Target, a multidrug ABC transporter ATP-binding protein from Micromonosporaceae (possibly one domain of it): MALVAAATVRSDPSPPDIVGGPPMLTVRRAQRRFGRRVIFTDLDLDVPVGGRVFLGGSNGSGKTTLLRCLSGTLTLSAGQATVGGHPVGSLPARRLTGVCLAPEQGLYEKLSARENVALVARLRLPRRAVRPAVARVEAELDLTGYATVPVERCSAGMRARVSIARALVAEPALLLLDEPGRSLDDRSRLLLWQALDRRPELACVIASHLADDRGRCQSSLTLAATR

Starting nanobody (VHH): EVQLVESGGGVVQPGGSLRLSCAASGFTSSIRALSWVRQAPGKGPEWVSYILFRYGLKRYADSVKGRFTISRDNSKNTLYLQMNSLRPEDTALYYCAKPGSGESPGYFELSSQGTLVTVSS

Modelled complex:
């Protein structure tokens, strides 16, 4: 019931001169199972416009599985979820959603860092918006020093920043991040959070184990391991 | 620093129509979403509608679906709310609002005077 609340930022009451709208992400009584093994069940989650949800839980608790369901690469076994009012997995929901999930970076190894980001931009944006959008995320995630380097020659940290830039380039309404800081140093993690701060309307679900990441989110959802 | 100024309010009879405008100025190129919020006499603020500019995604409160239409004129940095089939319960001070800053993510901030709509016979 009270796993995510727009009115609860830790313990502070809402200011009187603001108001919440409908959630960007709505999850209702969601379940995913593999055969008889239930990964999660009866899950409810609302993420408001601009809301950041910290997705916690031990390894094996189903965090990645939940994010795959929300991205549309896995089907929920029961329940429903919507992005912007559109069912997850539908084309409109996918167009609103940016994804950076471990271990699936999905980068084209022989293409450069810039080319990887530009492919998504060309698919999702009007032609005139492609170059400015690519340039913006390259600057925000500090890709300029290796923008022309093929991804196969990039370190894990460089790849992680490319994956994040690719997830942001089309200006999504919902961002799904699985352990985004795992391969990033402290400066690169700061760049990530600054990029998110520049997008006050962007709703995020961020799976992480870092206390600092929890502190940058307004609410949390913890998945229970096993049973 | 974005400034939002509402206009277009007035007195109408039930069943009537009004179009509200919200002019944005300042660093408007960074605005990716705006909403309409209303506050009826003696009540707390109520979210009415929002638009996300990137995809043209429009959302409405159940109380106004089918009667109100949010839109934007990109060339004039102006947000509109077309209100049709107005009812007495639509009487309120109407604000346009932007998403909250880092302190209030998930909320729309009211930062202006609003425009009054009165629906009465």

The site takes in the target's strand D17–V19 and the loop after it, the loop around V49, helix residue L96, and a charged patch that includes E171, R199 and E201. Numbering is sequential along each chain and follows no antibody scheme. Structures and effects alike are computed, by comparing modelled interfaces, and none is measured. Each design is compared with the baseline, the best design up to that point.

## Design 1: L110I

Problem: What happens when L110I moves a side-chain branch closer to the backbone at the end of the binder's CDR3?

Solution: The substitution is predicted to boost binding and enters the baseline. I110 keeps leucine's main-chain hydrogen bond to target D17 but no longer rests against that residue. Binder G106 also loses its backbone bond to target V49, and binder E109 its contact with target I18. These losses do not explain the gain.

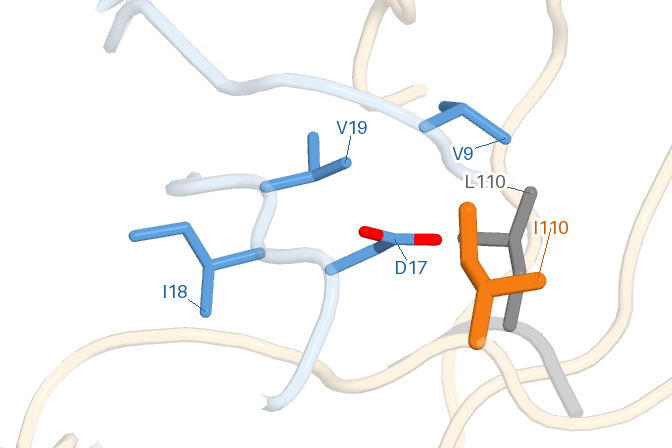
L110I beside target V9, D17, I18 and V19, with the old side chain gray, the new one orange and target residues blue. The close-ups each come from a single predicted structure, whose polar contacts are dashed; the text counts only contacts that most of the models share.

## Design 2: G106D

Problem: How does G106D, which adds an acidic side chain to CDR3, affect the interface?

Solution: It is expected to reduce affinity sharply, so glycine stays. The baseline's G106 makes a backbone hydrogen bond with target G50, whereas D106 only grazes target I18. The main-chain bonds from binder F108 and I110 to target V19 and D17 also disappear, suggesting that aspartate disturbs the loop's pairing with the target strand.

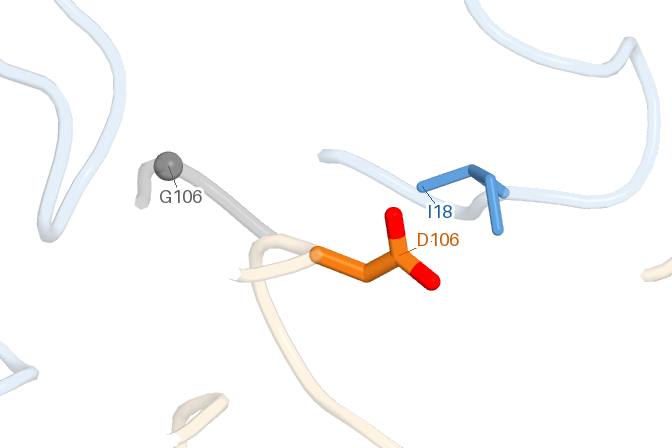
G106D near target I18, with the old binder laid onto the new pose.

## Design 3: L57I

Problem: What follows from L57I, an exchange of hydrophobic isomers in CDR2?

Solution: Predicted binding diminishes, and leucine is retained. L57 lightly brushes target M24, G84, H86 and L96, while I57 settles against L96. CDR3 gains contacts, but binder A33 and P99 lose theirs with the target's P200–E201 segment, which may outweigh those gains.

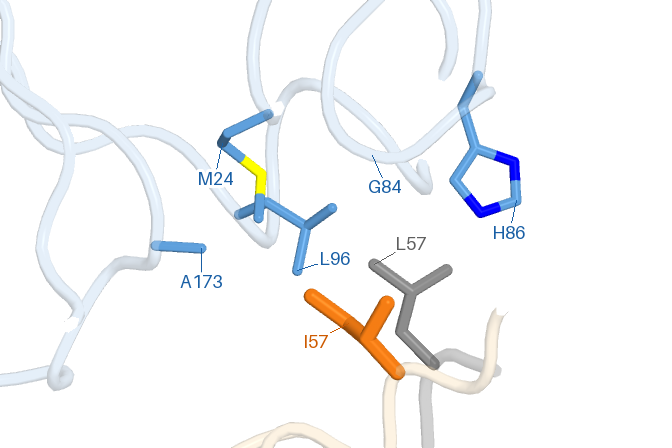
L57I among target M24, G84, H86, L96 and A173.

## Design 4: Y55P

Problem: What does Y55P do by replacing an aromatic CDR2 residue with a small, rigid ring?

Solution: This design is expected to enhance affinity and becomes the baseline. Y55 hydrogen-bonds to the target backbone at R95, A170 and E171 and lies against L96, E171 and P172. P55 gives up those bonds and sits against target L96 and A173, while binder L57 gains contact with target M24. Proline may hold the loop in a shape that suits this nonpolar patch.

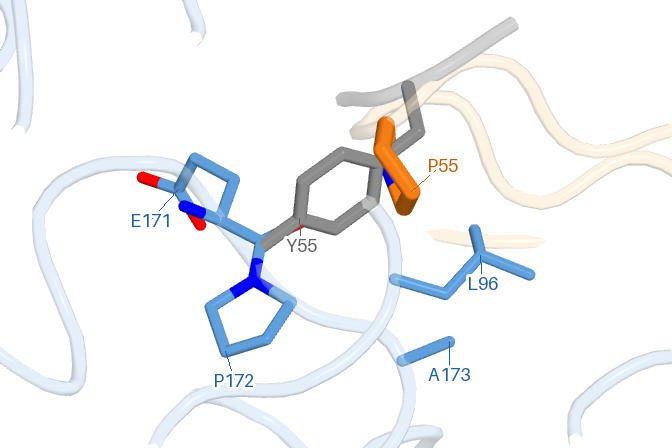
Y55P near target L96, E171, P172 and A173, with the old binder superposed on the new pose.

## Design 5: P55H

Problem: How does P55H, with its larger polar ring, compare?

Solution: Histidine is predicted to diminish binding, so P55 remains. H55 still meets target L96 and adds a hydrogen bond to the E171 backbone. However, the pose shifts: binder R32 loses its salt bridge to target E201, and binder L57 leaves target M24. As with tyrosine, hydrogen bonding here seems less useful than proline's compact shape.

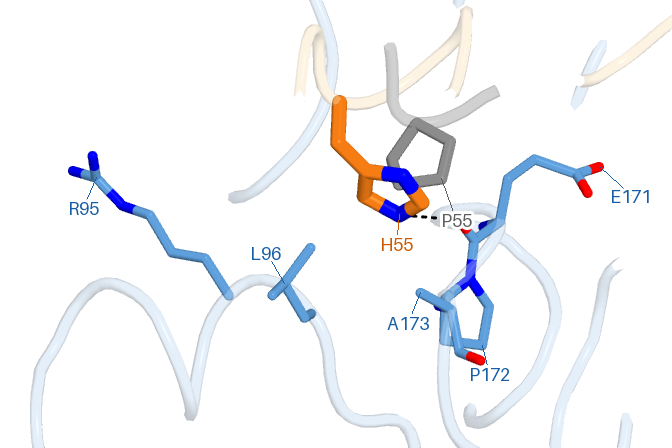
P55H beside target R95, L96, E171, P172 and A173.

## Design 6: G106A

Problem: What is the effect of adding just a methyl group to CDR3 with G106A?

Solution: Affinity is expected to fall, and the baseline stands. G106 now has backbone hydrogen bonds with target G21 and V49. A106 trades them for contact with target I18, and binder Y107 loses contact with target V19. The loop may need a conformation that glycine adopts more easily.

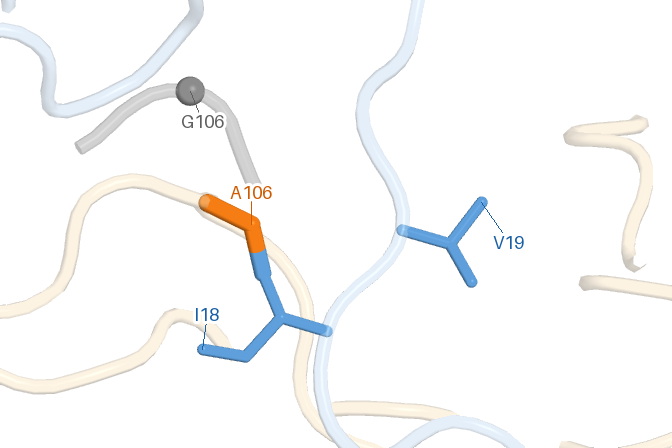
G106A near target I18 and V19, with the old binder overlaid on the new pose.

## Design 7: A33S

Problem: What comes of giving CDR1 a hydroxyl group through A33S?

Solution: Predicted binding is about the same, so alanine is kept. A33 scarcely reaches target E201, whereas S33 contacts it and forms a hydrogen bond. Meanwhile, the salt bridge to target E171 passes from binder R32 to binder R54. The polar contacts appear to rearrange without net benefit.

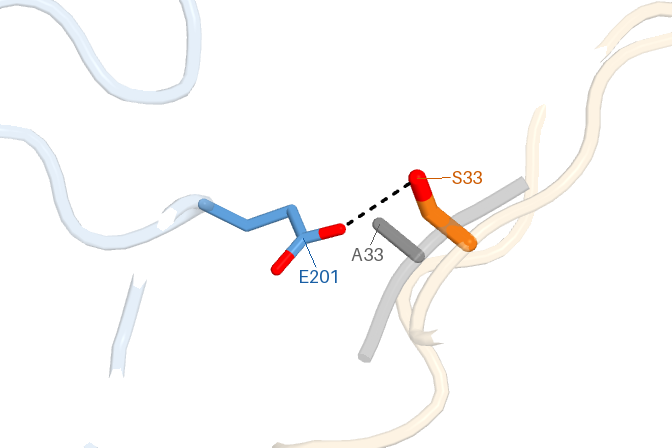
A33S next to target E201.

## Design 8: Y107F

Problem: How does the interface respond when Y107F removes a hydroxyl from CDR3?

Solution: The substitution is expected to leave affinity essentially unchanged and is not carried forward. Either ring lies along target I18, V19 and G20, so the hydroxyl probably contributes little.

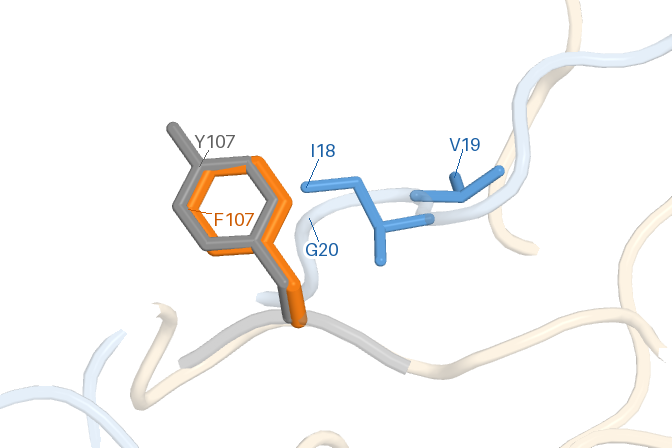
Y107F alongside target I18, V19 and G20.

## Design 9: G106V

Problem: What happens when G106V places a branched hydrophobic residue in CDR3?

Solution: Valine is predicted to diminish binding, and G106 stays. Glycine's backbone bonds to target G21 and V49 give way to a marginal contact with V19, and binder Y107 comes away from target I18. Since aspartate, alanine and valine all fare worse, the likely difficulty is having a side chain here at all.

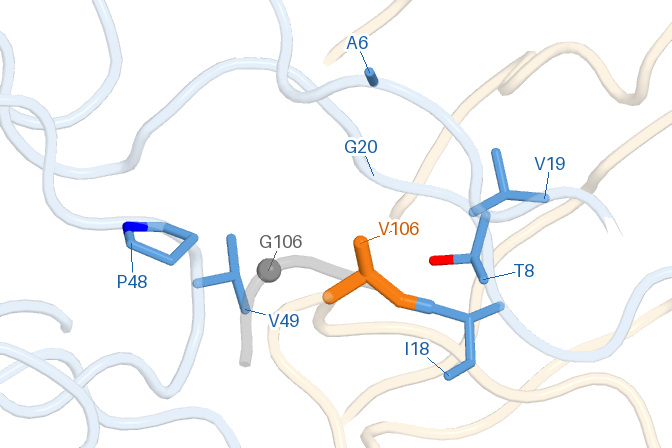
G106V with nearby target residues including I18, V19, G20, P48 and V49.

## Design 10: R32V

Problem: What does R32V do by removing a positive charge from CDR1?

Solution: Expected affinity holds steady, and the baseline keeps arginine. R32 forms salt bridges with target E171 and E201 but also lies against the positively charged R199. V32 simply rests on target P200 and E201. Losing attraction and repulsion together may roughly cancel out.

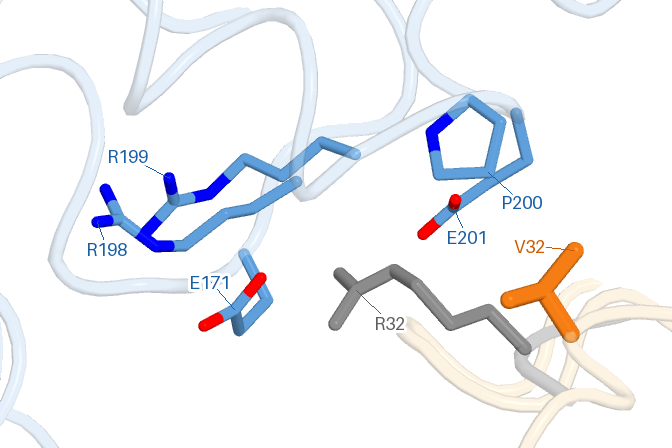
R32V facing target E171 and R198–E201.

## Design 11: Y107H

Problem: How does Y107H, a change to a smaller and more polar ring, fare?

Solution: No clear change in binding is predicted, so tyrosine remains. Where Y107 spans target I18–G20, H107 contacts D17 and I18 and hydrogen-bonds to D17. That bond may offset losses elsewhere, including binder Y50's contact with target P22.

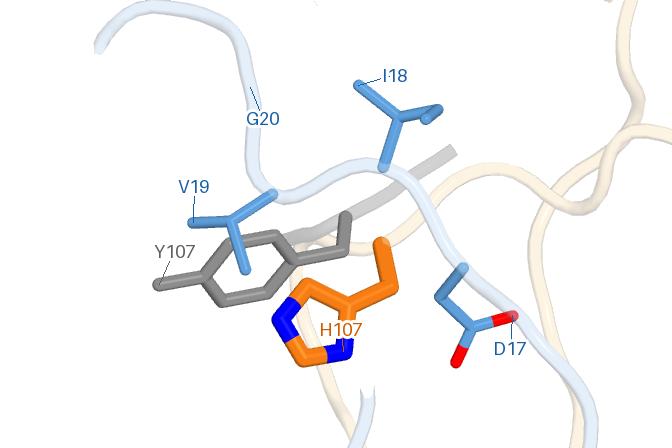
Y107H beside target D17, I18, V19 and G20.

## Design 12: F108Y

Problem: What results from adding a hydroxyl to the neighboring CDR3 ring with F108Y?

Solution: Affinity is expected to stay similar, and F108 is retained. Either residue makes a main-chain hydrogen bond with target V19. That bond does not involve the ring, which may be why the hydroxyl makes little difference.

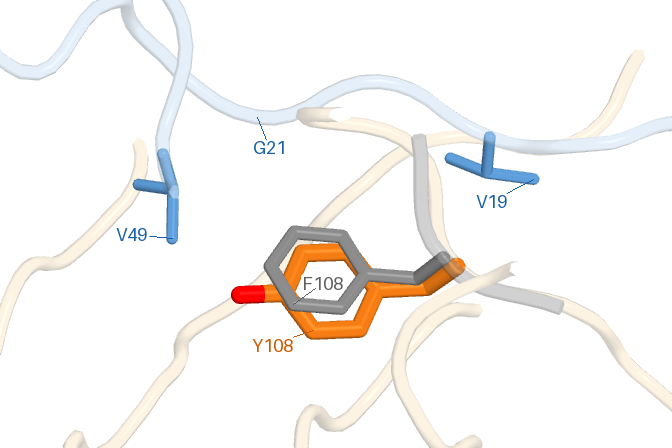
F108Y near target V19, G21 and V49.

## Design 13: R32K

Problem: What if R32K keeps the CDR1 charge but changes the group that carries it?

Solution: Lysine is predicted to leave binding much as it is and is not adopted. K32 lacks arginine's salt bridges to target E171 and E201 and leans on P200 and E201, as valine does. These salt bridges therefore seem dispensable.

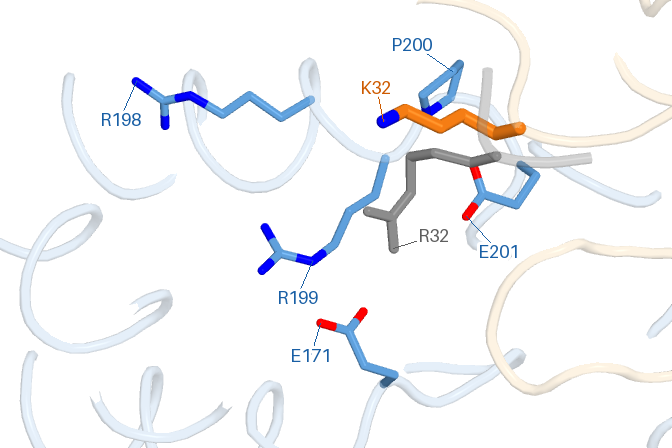
R32K opposite target E171 and R198–E201.

## Design 14: P105R

Problem: How does P105R, which puts a long cationic side chain in CDR3, affect the design?

Solution: It is expected to enhance affinity and joins the baseline. P105 contacts target P48, G51 and Q218. R105 forms a salt bridge with target D197, hydrogen-bonds to the G50 backbone and lies against G50, R52 and Q218. These gains plausibly outweigh the nearby positive charge of target R52 and the loss of binder G106's backbone bonds to target G21 and V49.

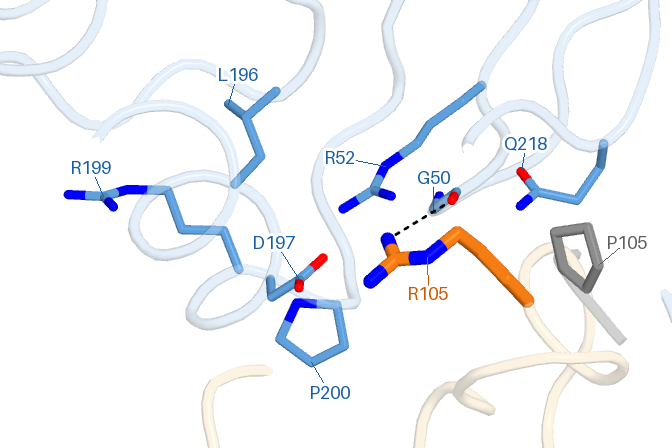
P105R among target residues including G50, R52, D197 and Q218.

## The best design and what the target favors

The best design carries L110I+Y55P+P105R. It is predicted to boost binding greatly over the start, and its interface is modelled with confidence.

Final sequence: EVQLVESGGGVVQPGGSLRLSCAASGFTSSIRALSWVRQAPGKGPEWVSYILFRPGLKRYADSVKGRFTISRDNSKNTLYLQMNSLRPEDTALYYCAKPGSGESRGYFEISSQGTLVTVSS

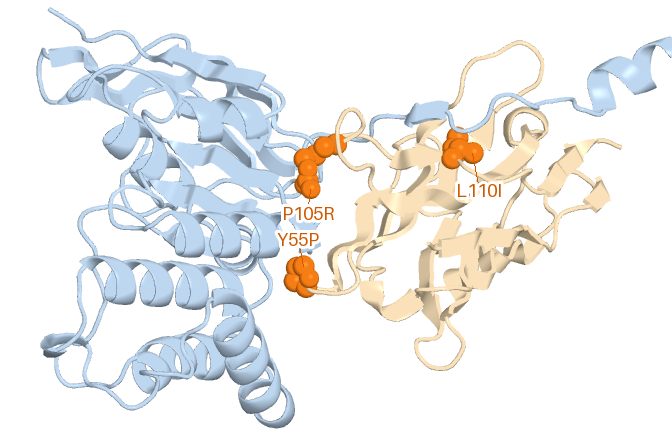
The whole final complex, with the target pale blue, the binder pale orange and side chains that differ from the start as orange spheres.

The predictions favor a CDR3 whose backbone pairs with target V19 and D17 through binder positions 108 and 110, with isoleucine preferred to leucine at 110. Binder V37, P45, W47 and Y50 cover target V19, G21, P22 and V49, though no design varies them. Arginine is favored at 105, where it reaches target D197. In CDR2, compact proline at 55 and leucine at 57 suit the nonpolar surface around target L96 and M24.

Other binder positions are more tolerant: 32 accepts arginine, lysine or valine, 33 alanine or serine, 107 tyrosine, phenylalanine or histidine, and 108 phenylalanine or tyrosine. An added hydrogen bond or salt bridge does not by itself ensure better predicted affinity. The predictions disfavor aromatic rings at 55, isoleucine at 57 and every tested replacement for glycine at 106, aspartate most of all.